A phenylalanine at the end of a helix, with a second one four residues further on, marks this site on a phosphotransferase from Niallia. The binder was a 68-residue minibinder, changed by a script, and each mutant was compared with the incumbent, the best design up to that point. All structures and effects on binding came from computed models of the complex, not from measurement.

Target sequence: MGDFLTKLHSIHLLELEGTNLTTIHTLTYWKDLYGNIKKELFPFLSNQQQEQISHIFDDFLDDYPDSLNKKVVIHGDLTISNIIYQERKERITGVIDFTDAQIGDPAFDFAGIYWSFGPKFTRDVLAHYQSTEPSESLFDRVSKFYGLQPVFHNLLYAISNKQNIDWNSALARFSFLYHYTFEKEKKQ

Starting binder, which had no reliably modelled position on the target: SIYAEVSAAIRAHPDIEQTREIIRALERWLERHPDDEIAQAMLLFARLLLRHLEEAERNGGPRLWEFN

p.Arg11Trp + p.Arg51Lys gave a far better predicted binder and became the incumbent. The binder now docked, with Trp11 in its first helix against target Gly112, Ile113, Ser116 and Phe117, and Lys51 in its third helix forming a salt bridge to target Asp124. A broad ring plausibly suited that uncharged patch better than arginine, but this mutant could not divide the credit.

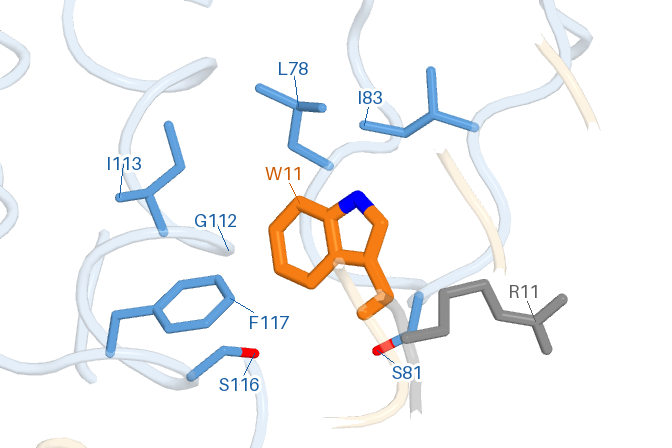
p.Arg11Trp near target Gly112, Ile113, Ser116 and Phe117, with the old side chain gray, the new one orange and target residues blue. Only one of the repeated predictions is pictured each time, with dashes for its possible hydrogen bonds; the description keeps to bonds found in a majority of the models.

p.Leu44Asn left predicted binding about level. Leu44, in the third helix, had no consistent target partner, whereas asparagine hydrogen-bonded to target Asp3 in a shifted pose. That bond brought no net benefit, perhaps because water serves such groups equally well, so leucine stayed.

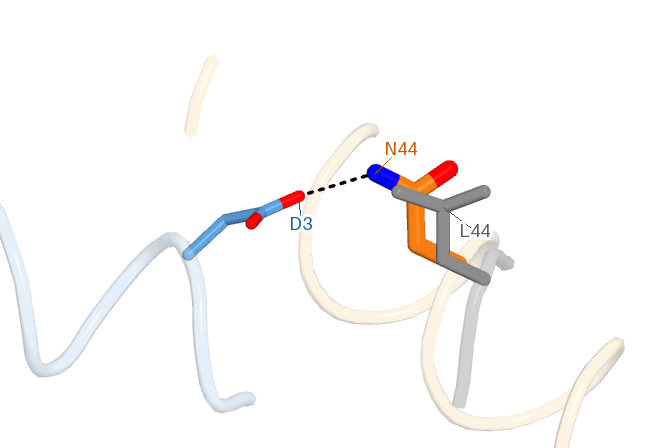
p.Leu44Asn beside target Asp3.

p.Trp11Arg + p.Phe67Met was expected to hurt and was dropped. Arg11 touched target Ser81 instead of the tryptophan's patch. In the binder's terminal loop, Phe67 had rested on target Arg173, Phe176 and Leu177, while methionine only grazed Lys120 and Phe176. The binder moved, its Glu55 pairing with target Lys120 and its Leu64 leaving target Phe121. Either mutation could have been responsible.

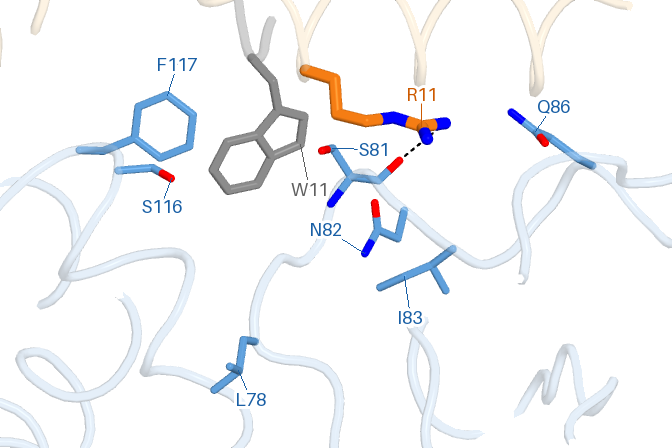
p.Trp11Arg with target Ser81, Ile83, Ser116 and Phe117.

With p.Leu48His, the design was a far poorer predicted binder. Leu48, in the third helix, had sat against target Phe121, Asp124 and Val125, and the mutant had no dependable pose. A polar ring probably fitted this largely greasy spot badly.

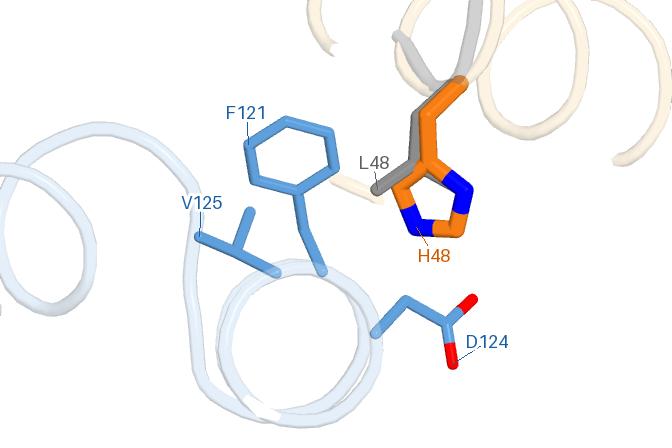
p.Leu48His, overlaid on the earlier pose, with target Phe121, Asp124 and Val125.

p.Leu64Pro was expected to help and was carried forward. This loop leucine had touched target Phe117 and Phe121; proline kept only Phe117, while binder His13 gained a hydrogen bond to target Ser116. Proline restricts the backbone, so a steadier loop may have outweighed the lost packing.

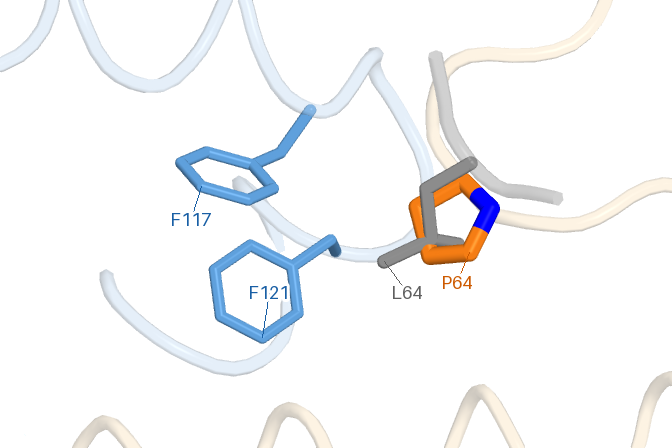
p.Leu64Pro with target Phe117 and Phe121.

p.Ser7Thr made no real difference to predicted binding. Ser7, in the first helix, had lain against target Ser81, and threonine held no lasting contact. The contact was apparently dispensable, but serine was retained.

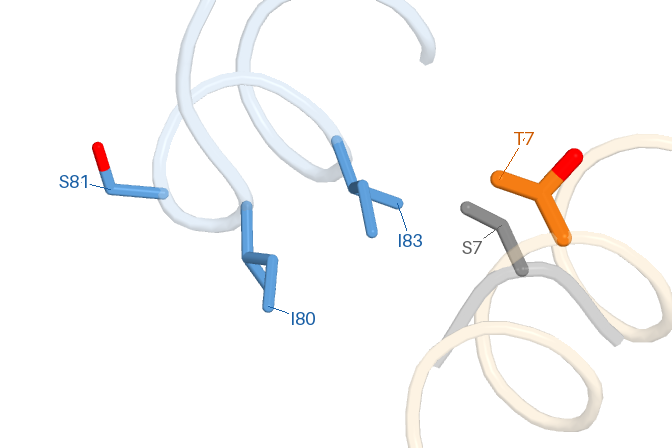
p.Ser7Thr near target Ile80, Ser81 and Ile83.

p.His52Phe was expected to hurt badly. His52, in the third helix, had packed against target Lys120 and Phe121 and hydrogen-bonded to Asp124. Phenylalanine touched the same residues but could not make that bond, which likely left the carboxylate poorly satisfied. The pose also shifted, and binder Trp11 lost target Ile80.

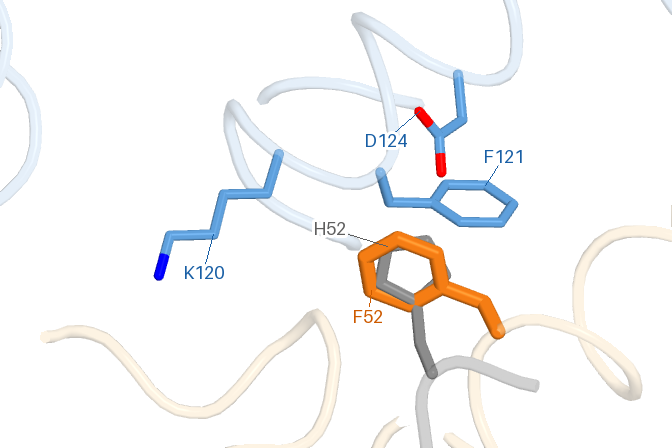
p.His52Phe with target Lys120, Phe121 and Asp124.

p.Leu49Val produced a poorer predicted binder. Both side chains at this third-helix position met target Phe117 and Phe121, so the contacts alone did not explain the drop. Valine's shorter reach and weaker preference for helices were possible causes.

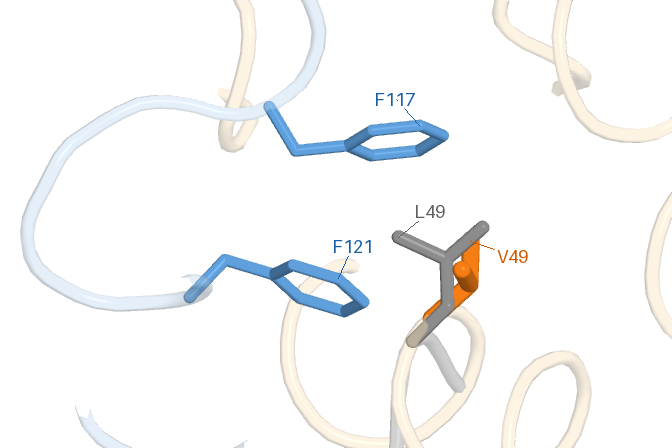
p.Leu49Val against target Phe117 and Phe121.

p.Leu49Arg was a far poorer predicted binder than the incumbent. Arginine still reached the target's phenylalanines, but binder Pro64 and Trp65 lost Phe117, Trp65 met target Phe176 instead, and the bond from binder His13 to target Ser116 disappeared. A long, charged side chain seemed to disrupt the packing around it.

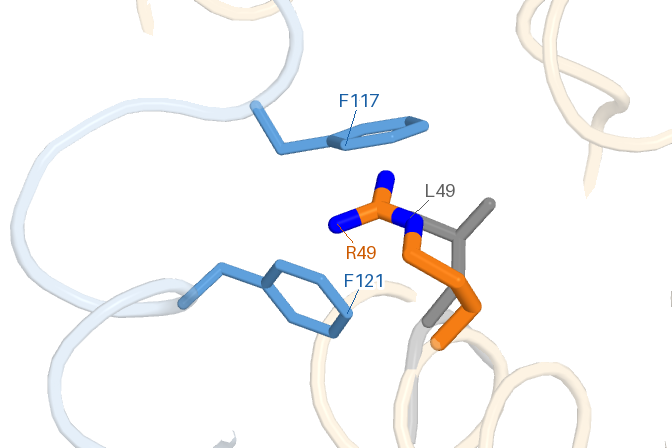
p.Leu49Arg against target Phe117 and Phe121.

For p.Ser7Pro, the expected harm was large. Serine's contact with target Ser81 gave way to a complex that could not be modelled with confidence. Since threonine had lost that contact harmlessly, the likelier cause was proline distorting the helix that carried Trp11.

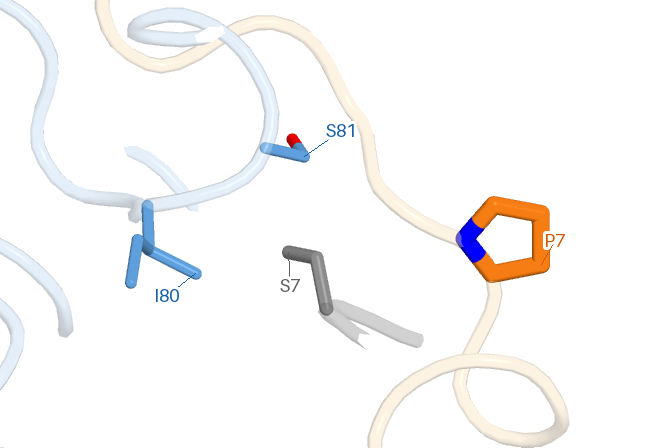
p.Ser7Pro, superimposed on the earlier pose, near target Ile80 and Ser81.

p.Trp11Arg + p.Glu37Leu yielded a poorer predicted binder. Trp11 had covered target Thr79, Ile80, Gly112, Ile113, Ser116 and Phe117, and Glu37, in the third helix, had formed a salt bridge with target Lys7. Neither replacement found a stable partner, the binder shifted, and its His13 lost hydrogen bonding to target Ser116. Both mutants restoring Arg11 had now fallen behind, which suggested that tryptophan mattered, though neither isolated it.

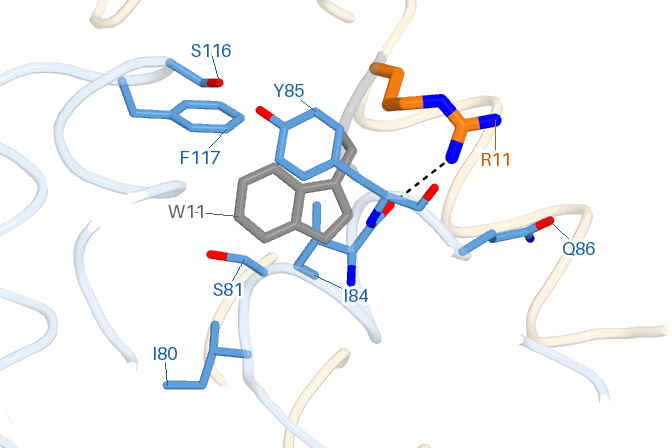
p.Trp11Arg with target Ile80, Ser81, Ser116 and Phe117.

p.Leu48Trp was expected to hurt severely. In this incumbent, leucine lay against target Phe121, Val125 and His128; with tryptophan, no convincing pose emerged. Being hydrophobic was apparently not enough, and like histidine, the rigid ring may have been the wrong shape.

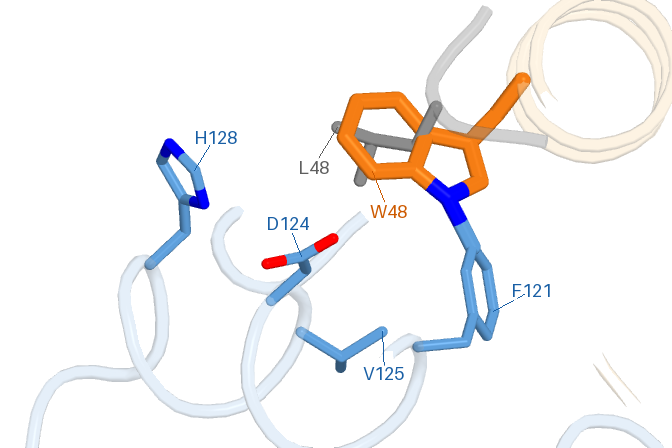
p.Leu48Trp with target Phe121, Asp124, Val125 and His128.

p.Leu44Val was expected neither to help nor to hurt, and was not kept. Leu44 now touched target His128, as did valine, and binder Ser7 picked up target Ile83. Together with the asparagine result, this suggested a tolerant position at the rim.

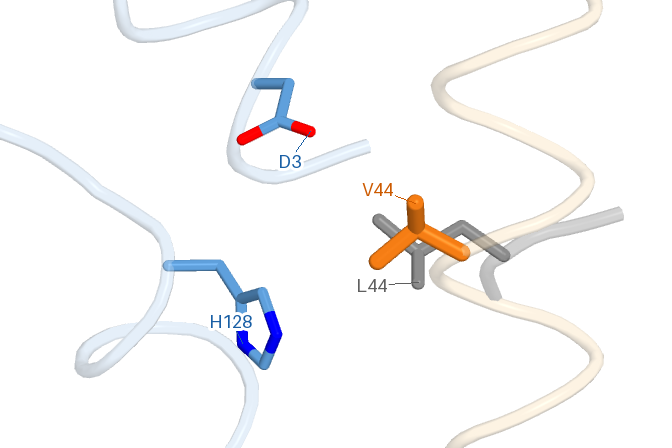
p.Leu44Val near target Asp3 and His128.

p.Ile38Ala + p.Leu48Val made the binder poorer in prediction. Ile38, in the third helix, had packed against target Phe4, Ile84 and Val95, none of which alanine held. Val48 kept target Phe121 but lost Val125 and His128, and binder His13 lost its bond to the backbone of target Ser116. Both mutations trimmed hydrophobic surface, so both were suspects.

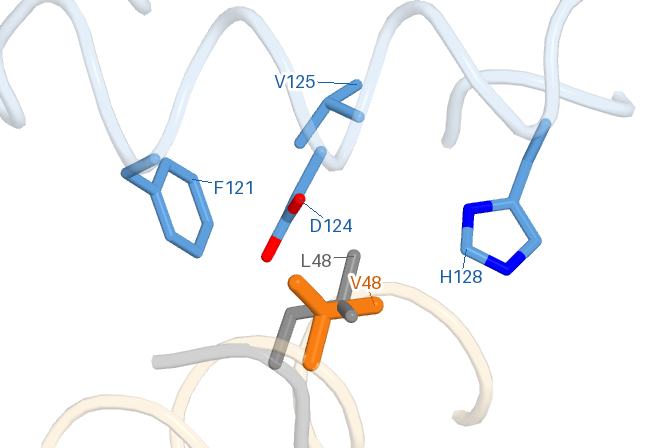
p.Leu48Val with target Phe121, Asp124, Val125 and His128.

p.Leu49Trp + p.Phe67Leu was a much poorer predicted binder. Trp49 remained on target Phe117 and Phe121, but Leu67 gave up the phenylalanine's hold on target Arg173 and Phe176. In the altered pose, binder Pro64 and Trp65 left Phe117 and His13 lost its bond to target Ser116. Arg49 had caused those same losses, hinting at crowding at position 49, although Leu67 may have contributed.

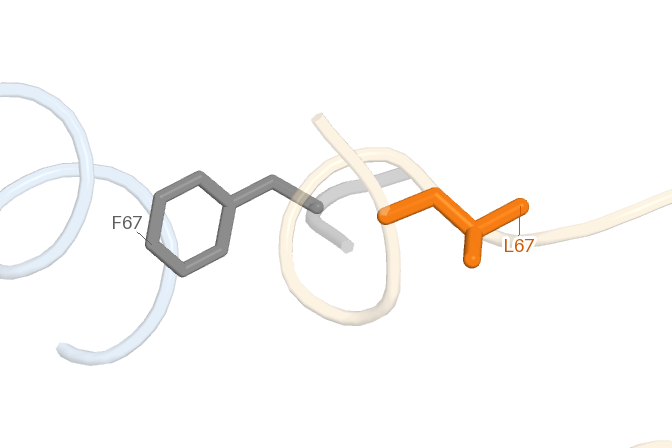
p.Phe67Leu, with the old binder overlaid on the new pose and no target residue near enough to draw.

p.Phe67Met gave a better predicted binder and took over as incumbent. With a shift in pose, methionine kept target Arg173 and Phe176 and added Ala172. Its flexible chain may have followed that surface more closely than a ring could. This cast more suspicion on Arg11 in the earlier pairing, although that mutant had also lacked Pro64.

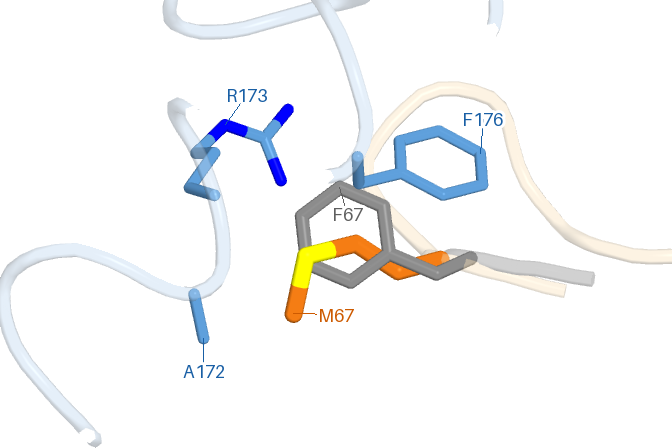
p.Phe67Met with target Ala172, Arg173 and Phe176.

p.Leu48Ala + p.Pro64Phe was expected to hurt greatly. Leu48 had contacted target Phe121, Asp124 and Val125, and Pro64 had rested on target Phe117, but the mutant could not be placed reliably. Alanine could have left a gap and phenylalanine could have loosened or crowded the loop; the effects were not separable.

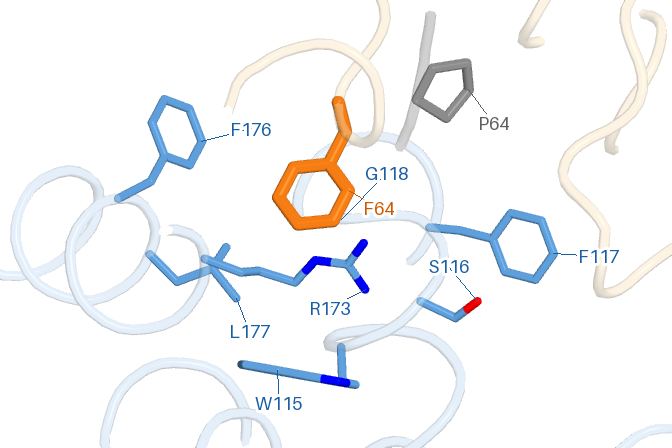
p.Pro64Phe near target Ser116, Phe117, Arg173 and Phe176.

p.Phe45Leu came out as a poorer predicted binder. From the third helix, Phe45 had spanned target Met1, Ile80, Ile113, Phe117 and Phe121, while leucine reached only Phe121. Binder His13 also lost Phe117 and a bond to target Ser116. New contacts from binder Ser7 to target Ile84 and binder Leu48 to target His128 did not compensate, probably because leucine underfilled the hydrophobic center.

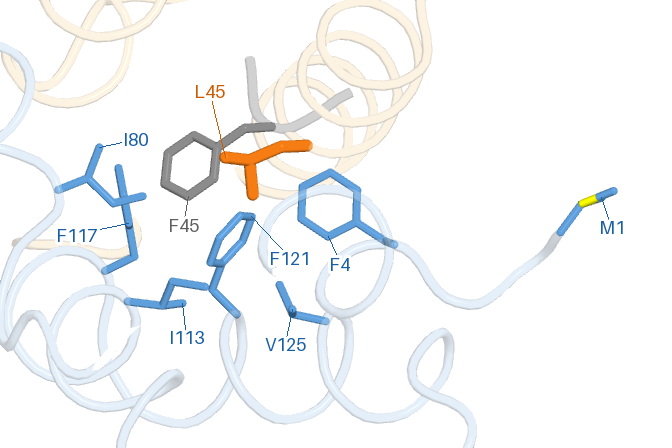
p.Phe45Leu with target Met1, Ile80, Ile113, Phe117 and Phe121.

The best design overall carried p.Arg11Trp + p.Arg51Lys + p.Leu64Pro + p.Phe67Met. It was a far better predicted binder than the start, with a confidently modelled interface.

Final binder: SIYAEVSAAIWAHPDIEQTREIIRALERWLERHPDDEIAQAMLLFARLLLKHLEEAERNGGPRPWEMN

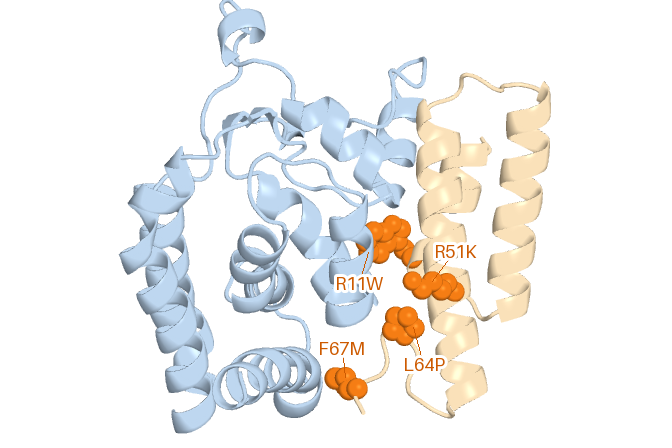
The whole final complex, with the target pale blue, the binder pale orange and side chains that differ from the start as orange spheres.

The predictions favored a binder that covered target Phe117, Phe121 and their neighbors with closely fitted hydrophobic side chains. That meant a large aromatic at binder position 45, leucines at 48 and 49, and tryptophan at 11, whose support came only from paired mutations. Around this core, they favored His52 hydrogen-bonding to target Asp124, with Lys51 pairing with the same carboxylate, while binder His13 bonded to target Ser116. In the terminal loop, the preference was for Pro64 beside Trp65 on target Phe117, and a flexible Met67 against target Ala172, Arg173 and Phe176.

Binder position 44 accepted both substitutions tried, and position 7 accepted threonine. The models argued against proline at 7, rings at 48, a shorter or charged side chain at 49, a smaller one at 45, and a nonpolar ring in place of His52.